# Nanobody substitutions against a TIGR02293-family antitoxin

This site posed a mixed chemical problem: an extended strand offered backbone hydrogen bonds, while the helices beside it set small hydrophobic patches among charged and polar side chains. The target was a putative toxin-antitoxin system antitoxin component (TIGR02293 family) from Gammaproteobacteria, possibly a single domain of it, and the binder was a nanobody. All structures and binding outcomes here were computed rather than measured.

Target sequence: MATKYSIEPDAKLASLAKDMFHGDDEGARRWLKSPARQFNGESPVEHAQTEQGAREVEALIGRIRHGVLS

Starting nanobody: QVQLQESGGGLVQAGGSLRLSCAASGGTSSTYPMGWFRQAPGKEREFVAASTRSGLVSYYADSVRGRFTISRDNAKNTVYLEMNSLKPEDTAVYYCAATDVDLRLPIFLNAFLFWGQGTQVTVSS

Folding the sequences together gives this model.
């Protein structure tokens, strides 16, 4: 039987997303685990596994929180 | 070379808790992806938990999910493993490990380049 793993956002990432969702923790966590077109079908948490992806996810959250969408 | 120093192991009753720490030193000033493996007598070393370089993503073996939490303090170059609801089956030597490449599933033992000496965790029934 293959070892099964879970991938989880750290508390820091969860908190950033929660702020973006105006305190809606459940919605934020759902967003973090949902496939996204801007990440070629990866969820934000999957995308953040790499250094570059982590920077891109943080940047996206930052742009959304501050009303800048590009 | 990166040197890893574990601490926090010991003897605990089933249902109890322990917190392991692993401090990294001797390498570059960069952070590293870091994780924990464990080895029980007569078994192969197995993955427990890992944290990415940024600390934003964590991985857990299914056997510990919900009971163990990995965290890191990048300012101290230290990773922690909080172990709760411990079972006799968690008895093992726990090894801290680090790598200089981004983590990808599946987590393989040979992806980790730097290893600590290990700390014993014993859970009595």
């Amino acid at each position: 039987m293959a070892t099964k793993y879970s991938i989880e956002p750290d508390a820091k990432l969860a908190s950033l997303a929660k702020d973006m969702f105006h305190g809606d923790d459940e919605g934020a966590r759902r967003w973090l685990k949902s496939p996204a077109r801007q990440f070629n079908g990866e969820s934000p948490v999957e995308h953040a596994q790499t250094e570059q992806g982590a920077r891109e996810v943080e940047a996206l959250i930052g742009r959304i929180r501050h009303g800048v969408l590009s | 070379q990166v040197q890893l120093q574990e601490s926090g192991g010991g003897l605990v009753q089933a249902g109890g808790s322990l917190r392991l720490s692993c401090a990294a030193s001797g390498g570059t000033s960069s952070t590293y992806p870091m994780g924990w493996f464990r080895q029980a007598p007569g078994k192969e070393r197995e993955f427990v938990a890992a944290s990415t370089r940024s600390g934003l993503v964590s991985y857990y073996a299914d056997s510990v999910r919900g009971r163990f939490t990995i965290s890191r303090d990048n300012a101290k170059n230290t990773v922690y493993l909080e172990m709760n609801s411990l079972k006799p089956e968690d008895t093992a030597v726990y090894y801290c490990a680090a790598t200089d490449v981004d983590l990808r599933l599946p987590i393989f033992l040979n992806a980790f380049l730097f290893w600590g000496q290990g700390t014993q965790v014993t859970v009595s029934s």

Residues are numbered sequentially along each chain, without an antibody numbering scheme. In the starting model, binder S58 and Y60 paired backbone to backbone with target strand residues E8 and S6, and binder L56 and D62 did the same with target D10 and K4. CDR2 side chains reached the target helices, while CDR3 touched target Y5 and T50.

Every substitution was in the binder. Each mutant was built on and compared with the baseline, the best design up to that point.

## L56->F

L56->F left the modelled interface about as good as before. In CDR2, leucine had rested against target K12, L13, A54 and E58. Phenylalanine kept those contacts and the backbone bond to target D10, and also reached target L16. The patch apparently had room for a larger hydrophobe but did not reward it, so leucine stayed.

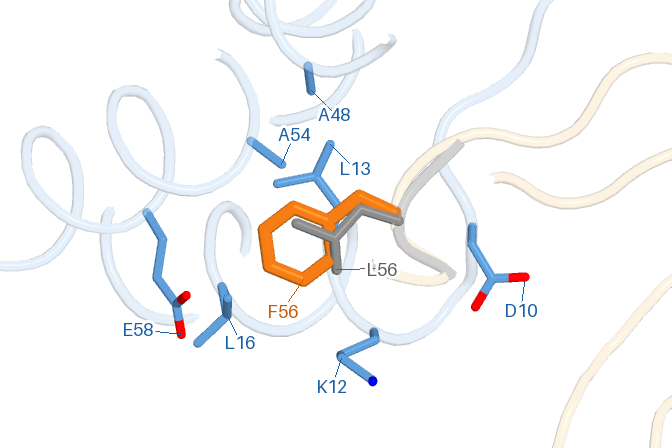
L56->F near target D10, K12, L13, L16, A54 and E58, with the old side chain in gray, the new one in orange and target residues in blue. Dashes in these pictures mark polar contacts in a single prediction; a bond that most other predictions lack is treated as absent in the text.

## L56->V

With L56->V, the modelled interface deteriorated sharply. The mutant could not be placed reliably on the target, so its contacts were unknown. Valine is shorter than leucine and branches next to the backbone, and it may have failed to reach target L13 and A54. Hydrophobicity alone was evidently insufficient, and the baseline was kept.

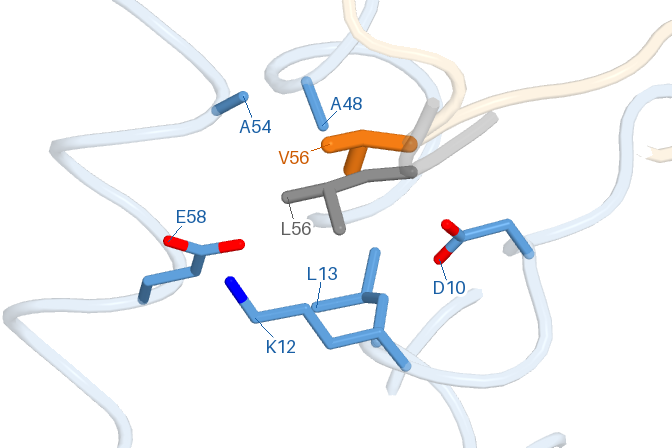
L56->V with target D10, K12, L13, A54 and E58.

## V57->T and S58->T

Together, V57->T and S58->T were expected to hurt binding severely, and no dependable complex emerged. Binder V57 had nestled among target I7, V45, A48 and Q49, where threonine would put a hydroxyl into largely nonpolar surroundings. At 58, an extra methyl might have disturbed the pairing with target E8. Either could have been responsible, and both were dropped.

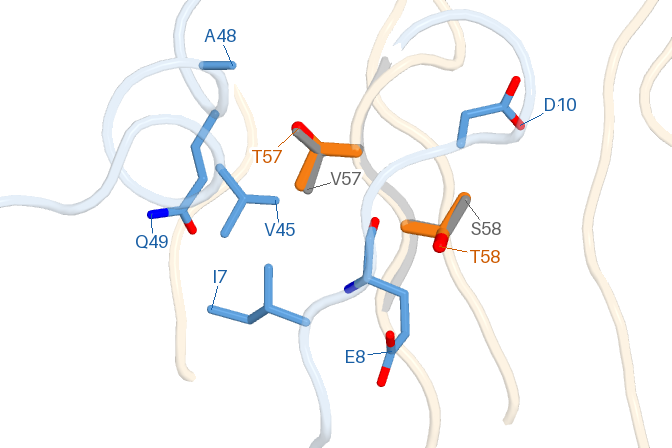
V57->T and S58->T, laid onto the earlier pose, with target I7, E8, V45, A48 and Q49.

## V57->M

The modelled interface deteriorated greatly with V57->M alone. No trustworthy binding arrangement remained. Methionine is nonpolar like valine, but longer, unbranched and more flexible, which suggested that the space beside target V45 and A48 was selective for shape. Valine was retained.

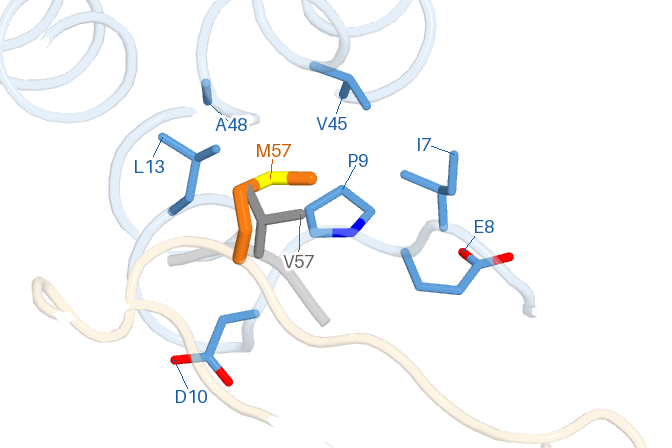
V57->M with target I7, L13, V45 and A48.

## V57->P and L105->E

Combining V57->P with L105->E in CDR3 was expected to hurt badly, leaving the binder's position uncertain. Proline restricts the backbone and could have distorted CDR2 between the residues bonded to target D10 and E8. Glutamate put a charge where leucine had lain against the ring of target Y5. The two effects could not be separated, and neither substitution was kept.

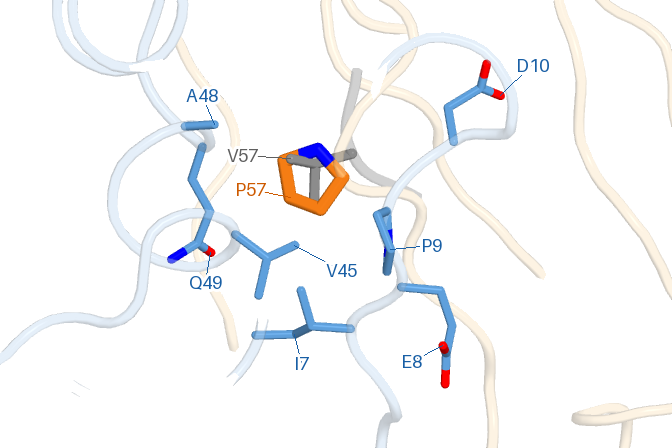
V57->P, laid onto the earlier pose, with target I7, E8, D10, V45, A48 and Q49.

## L56->E and V57->Y

L56->E with V57->Y brought a large deterioration of the modelled interface. There was no reliable complex to inspect. Glutamate would have faced hydrophobic target L13 and acidic target E58, and tyrosine may have been too bulky for valine's place by target V45 and A48. Both explanations remained inferences, and the baseline stood.

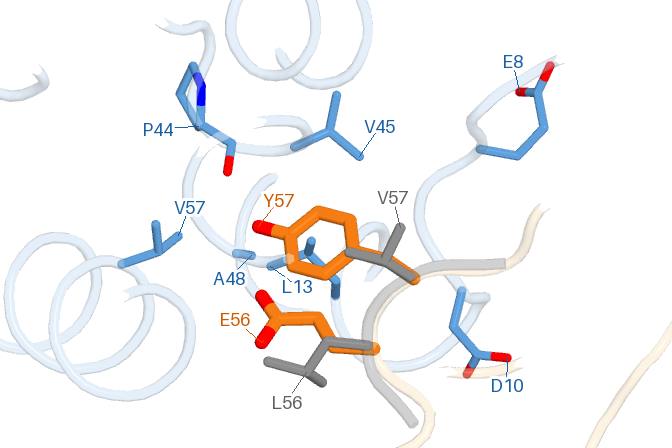
V57->Y and L56->E, laid onto the earlier pose, with target D10, L13, V45 and A48.

## L56->K and S58->Y

The mutant carrying L56->K and S58->Y was expected to hurt binding considerably, and its placement was unresolved. Lysine might have paired with target E58, but would also have brought a charge near target K12 and L13. Tyrosine added a large ring where serine had paired with the strand at target E8. The pair was discarded without either being singled out.

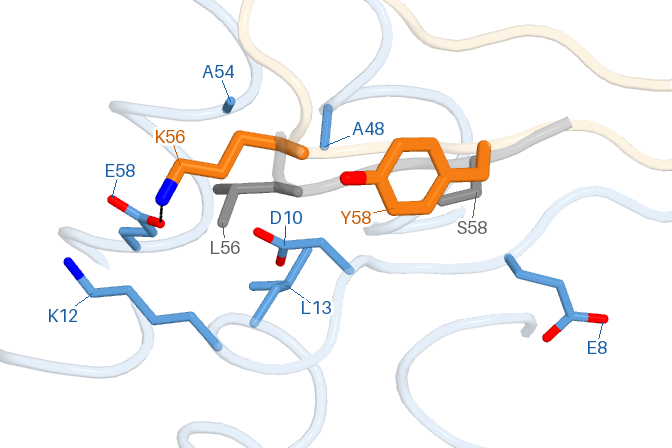
L56->K and S58->Y with target E8, D10, K12, L13, A54 and E58.

## V57->I and N110->S

The modelled interface improved with V57->I and N110->S. Isoleucine kept valine's contacts with target V45, A48 and Q49 but not with I7, and binder T52 lost contact with target Q49. Position 110, in CDR3, had no persistent target contact before or after.

Isoleucine preserves valine's branching and adds one carbon, so it may have fitted the helical surface more snugly. The contacts did not establish this, however, and an indirect effect of serine was possible. Both substitutions entered the baseline.

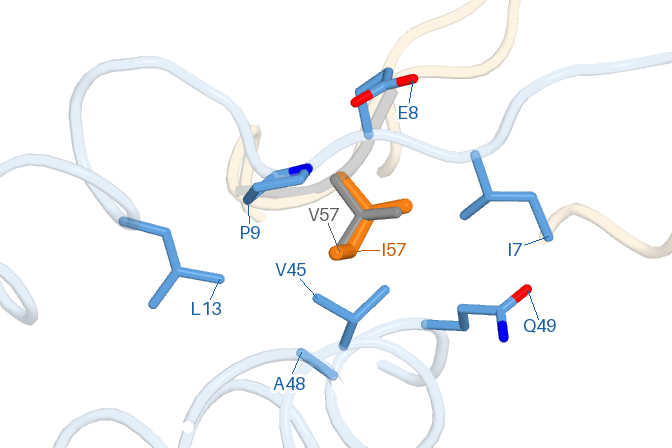
V57->I with target I7, V45, A48 and Q49.

## L103->T

L103->T was expected to help greatly. This CDR3 leucine had made no lasting target contact, and threonine only grazed target Q49. Other contacts shifted: binder F47 gained target T3 and binder D102 gained target E51, while binder L105 left target I7 and binder I107 lost its backbone hydrogen bond to target Y5.

These changes did not readily explain so large a gain. A smaller, polar residue may have let the loop settle differently. T103 was carried forward in the new baseline.

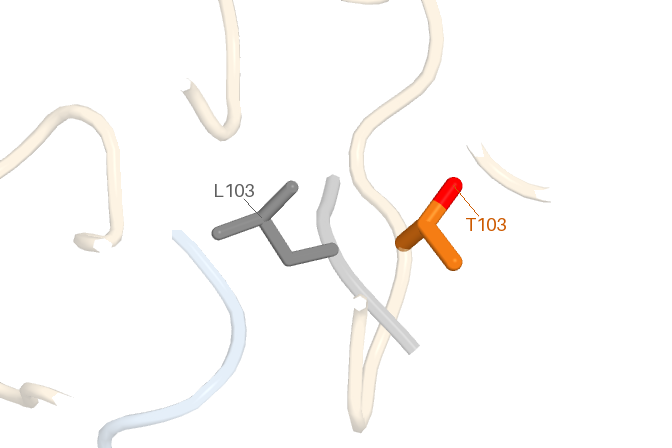
L103->T, with no target residue close enough to be drawn.

## T31->I and T103->I

Introducing T31->I in CDR1 along with T103->I made the modelled interface deteriorate. Neither isoleucine held a contact with the target. Binder L105 regained target I7, I107 recovered its bond to target Y5, and F47 lost target T3, partly undoing the preceding rearrangement. This fitted a preference for threonine over larger hydrophobes at 103, although the CDR1 substitution could have contributed. Both threonines stayed.

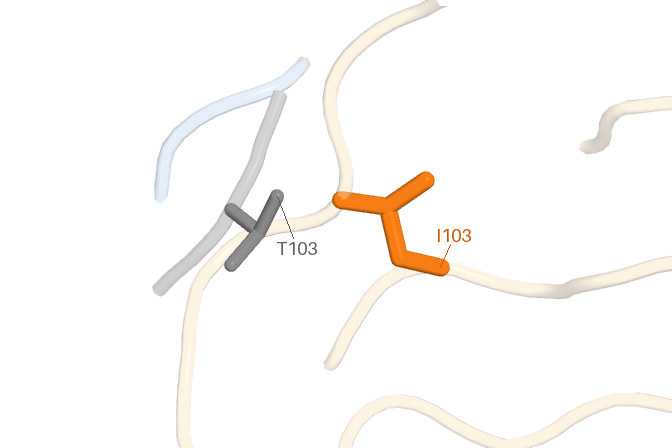
T103->I, with no target residue near enough to appear.

## I57->V and T103->L

Restoring two starting residues, I57->V and T103->L, was expected to hurt substantially. Valine again touched target I7, and leucine brushed target Q49 as threonine had. The contacts of binder F47 with target T3 and binder D102 with target E51 disappeared. Both had arrived with T103, so its removal could explain much of the decline, leaving valine's share uncertain. The baseline was unchanged.

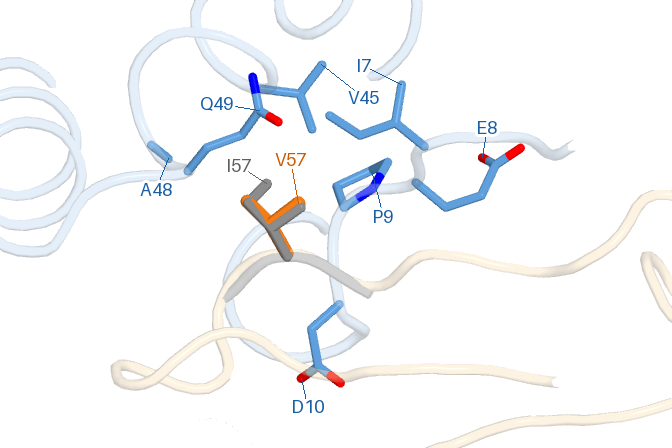
I57->V with target I7, V45, A48 and Q49.

## Y59->F

After Y59->F, the modelled interface deteriorated. The CDR2 ring still lay against target I7 and Q49 and now touched target Y5, but the hydrogen bond to Q49 was gone. Since only a hydroxyl had been removed, that bond was probably worth more than the added nonpolar contact. Tyrosine was kept.

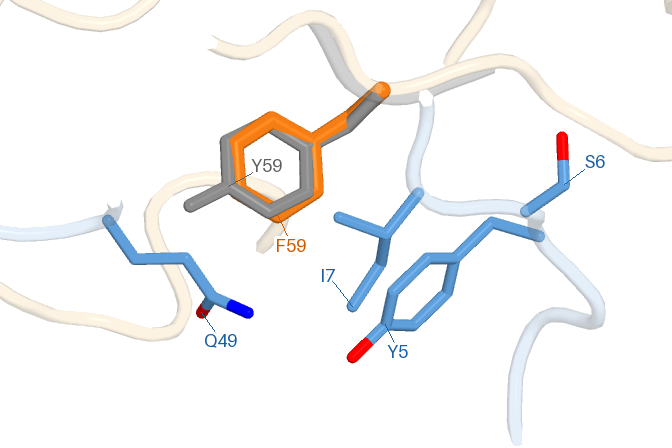
Y59->F with target Y5, I7 and Q49.

## S54->N and I107->L

S54->N paired with I107->L was expected to hurt. In CDR2, asparagine retained serine's backbone hydrogen bond to target E51, added another bond to it, and lay against target E51 and A54. Leucine at 107 touched target Y5 as isoleucine had, while binder F47 lost target T3. The richer contacts at 54 did not yield a better design, and the cause of the loss was unclear. Neither substitution was adopted.

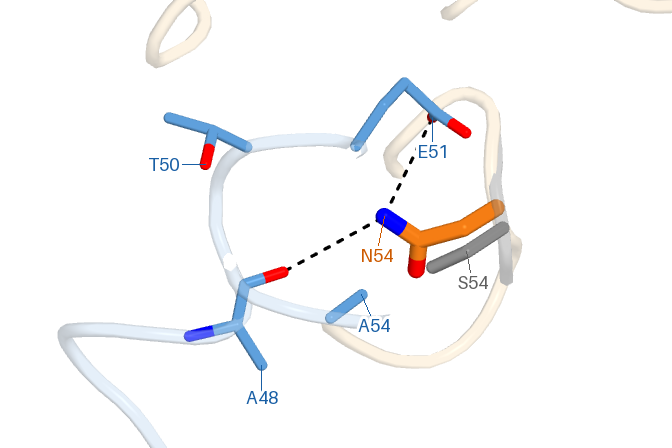
S54->N with target A48, T50, E51 and A54.

## G55->S

G55->S led the modelled interface to deteriorate. Both residues made only glancing contact with target D10, so the contacts offered no explanation. Glycine can adopt backbone angles that are costly for other residues, and this part of CDR2 may have relied on that freedom. Glycine remained.

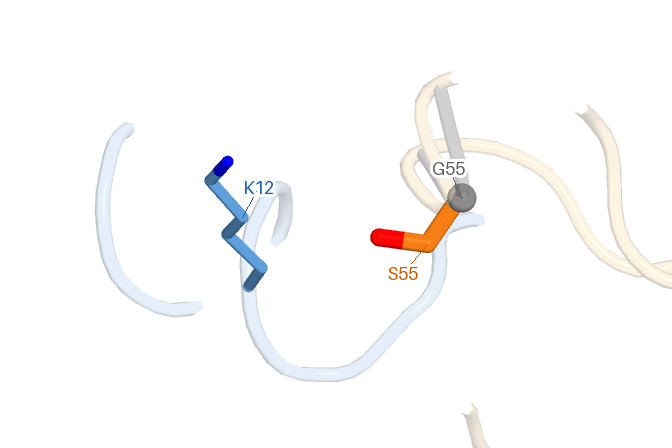
G55->S with target K12.

## Y32->G and L56->E

A steep deterioration of the modelled interface followed Y32->G with L56->E, and no credible complex was obtained. Binder Y32 in CDR1 had no regular target contact, though it might have supported the neighbouring loops. L56 had been lying against target L13, A54 and E58, where an acid again seemed poorly suited. Glutamate was never tested alone, so its role stayed an inference. Both substitutions were rejected.

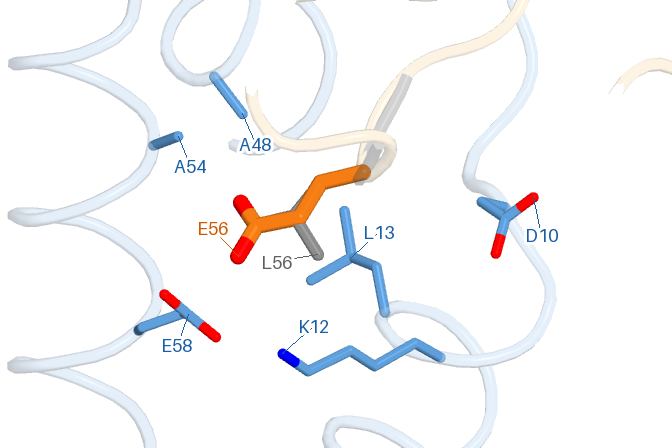
L56->E, laid onto the earlier pose, with target D10, K12, L13, A54 and E58.

## L105->M

L105->M was expected to make little difference. In this baseline, the CDR3 leucine no longer had a sustained target contact, whereas methionine reached target Y5. The flexible side chain perhaps paid about as much to hold that position as it gained from the ring. Leucine was left in place.

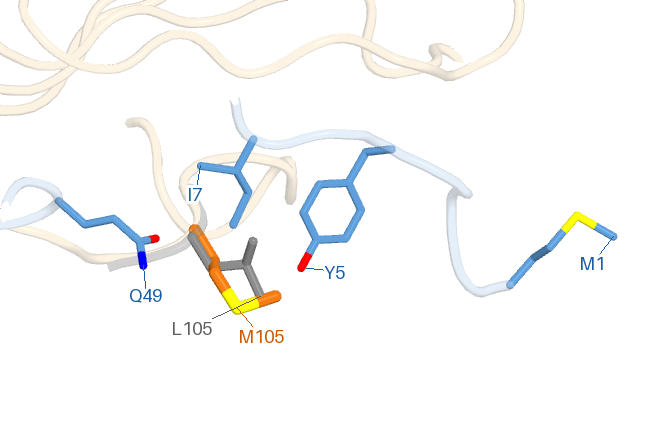
L105->M with target M1, Y5, I7 and Q49.

## L56->Y and I57->N

L56->Y and I57->N together were expected to hurt heavily, with no convincing placement on the target. Phenylalanine had been tolerated at 56, so a ring alone seemed an unlikely cause, though tyrosine's hydroxyl might have mattered. Asparagine replaced the hydrocarbon facing target V45 and A48 with a polar amide, a plausible but unisolated problem. The baseline held.

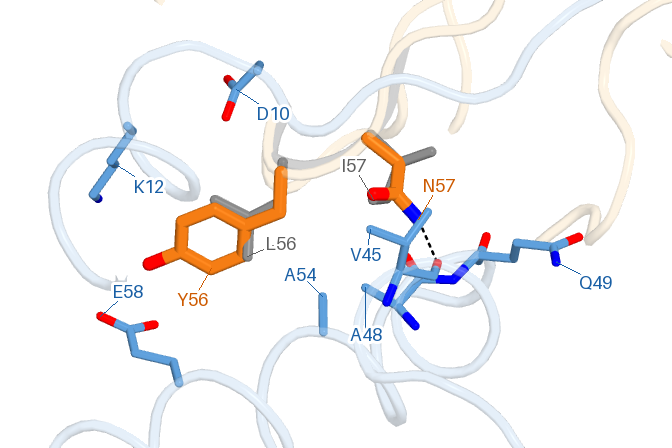
L56->Y and I57->N with target D10, K12, V45, A48, Q49, A54 and E58.

## The final design

The best design carried V57->I, L103->T and N110->S. It was predicted to bind far better than the starting nanobody, and its interface was modelled with confidence.

Final nanobody: QVQLQESGGGLVQAGGSLRLSCAASGGTSSTYPMGWFRQAPGKEREFVAASTRSGLISYYADSVRGRFTISRDNAKNTVYLEMNSLKPEDTAVYYCAATDVDTRLPIFLSAFLFWGQGTQVTVSS

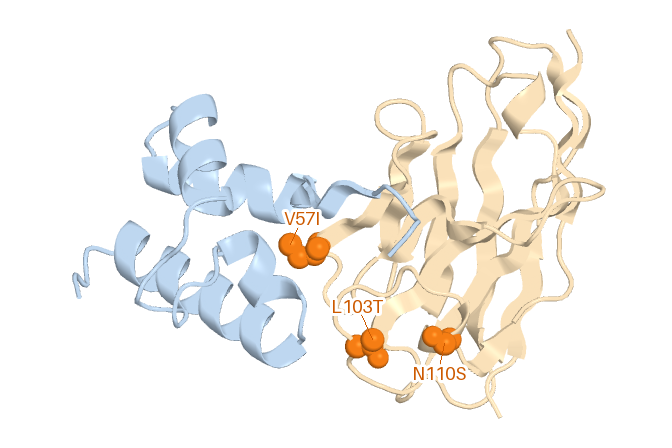
The whole final complex, with the target in pale blue, the binder in pale orange and side chains that differ from the start as orange spheres.

## What the predictions favored

The preferred interface centred on CDR2 and the adjoining framework, with binder L56, S58, Y60 and D62 pairing through their backbones with target D10, E8, S6 and K4. Around this core, binder R53 and S54 hydrogen-bonded to target E51, R65 and R104 formed salt bridges with target E8 and E42 respectively, and I107 lay against target Y5. None of these flanking residues was substituted alone.

The predictions favored leucine or phenylalanine at binder position 56, against target L13 and A54, and a compact, branched hydrophobe at 57, against target V45 and A48, with isoleucine in the best design. They also favored glycine at 55, tyrosine at 59 for its hydrogen bond to target Q49, and threonine at 103, whose large benefit appeared indirect.

They argued against valine at 56, methionine at 57, serine at 55 and phenylalanine at 59, each tested alone. Charge at 56, polar residues or proline at 57, and larger side chains at 58 also looked unfavorable, though only in paired substitutions. Added contacts alone did not ensure a better predicted binder: this site appeared to reward side-chain shape and a suitable loop conformation.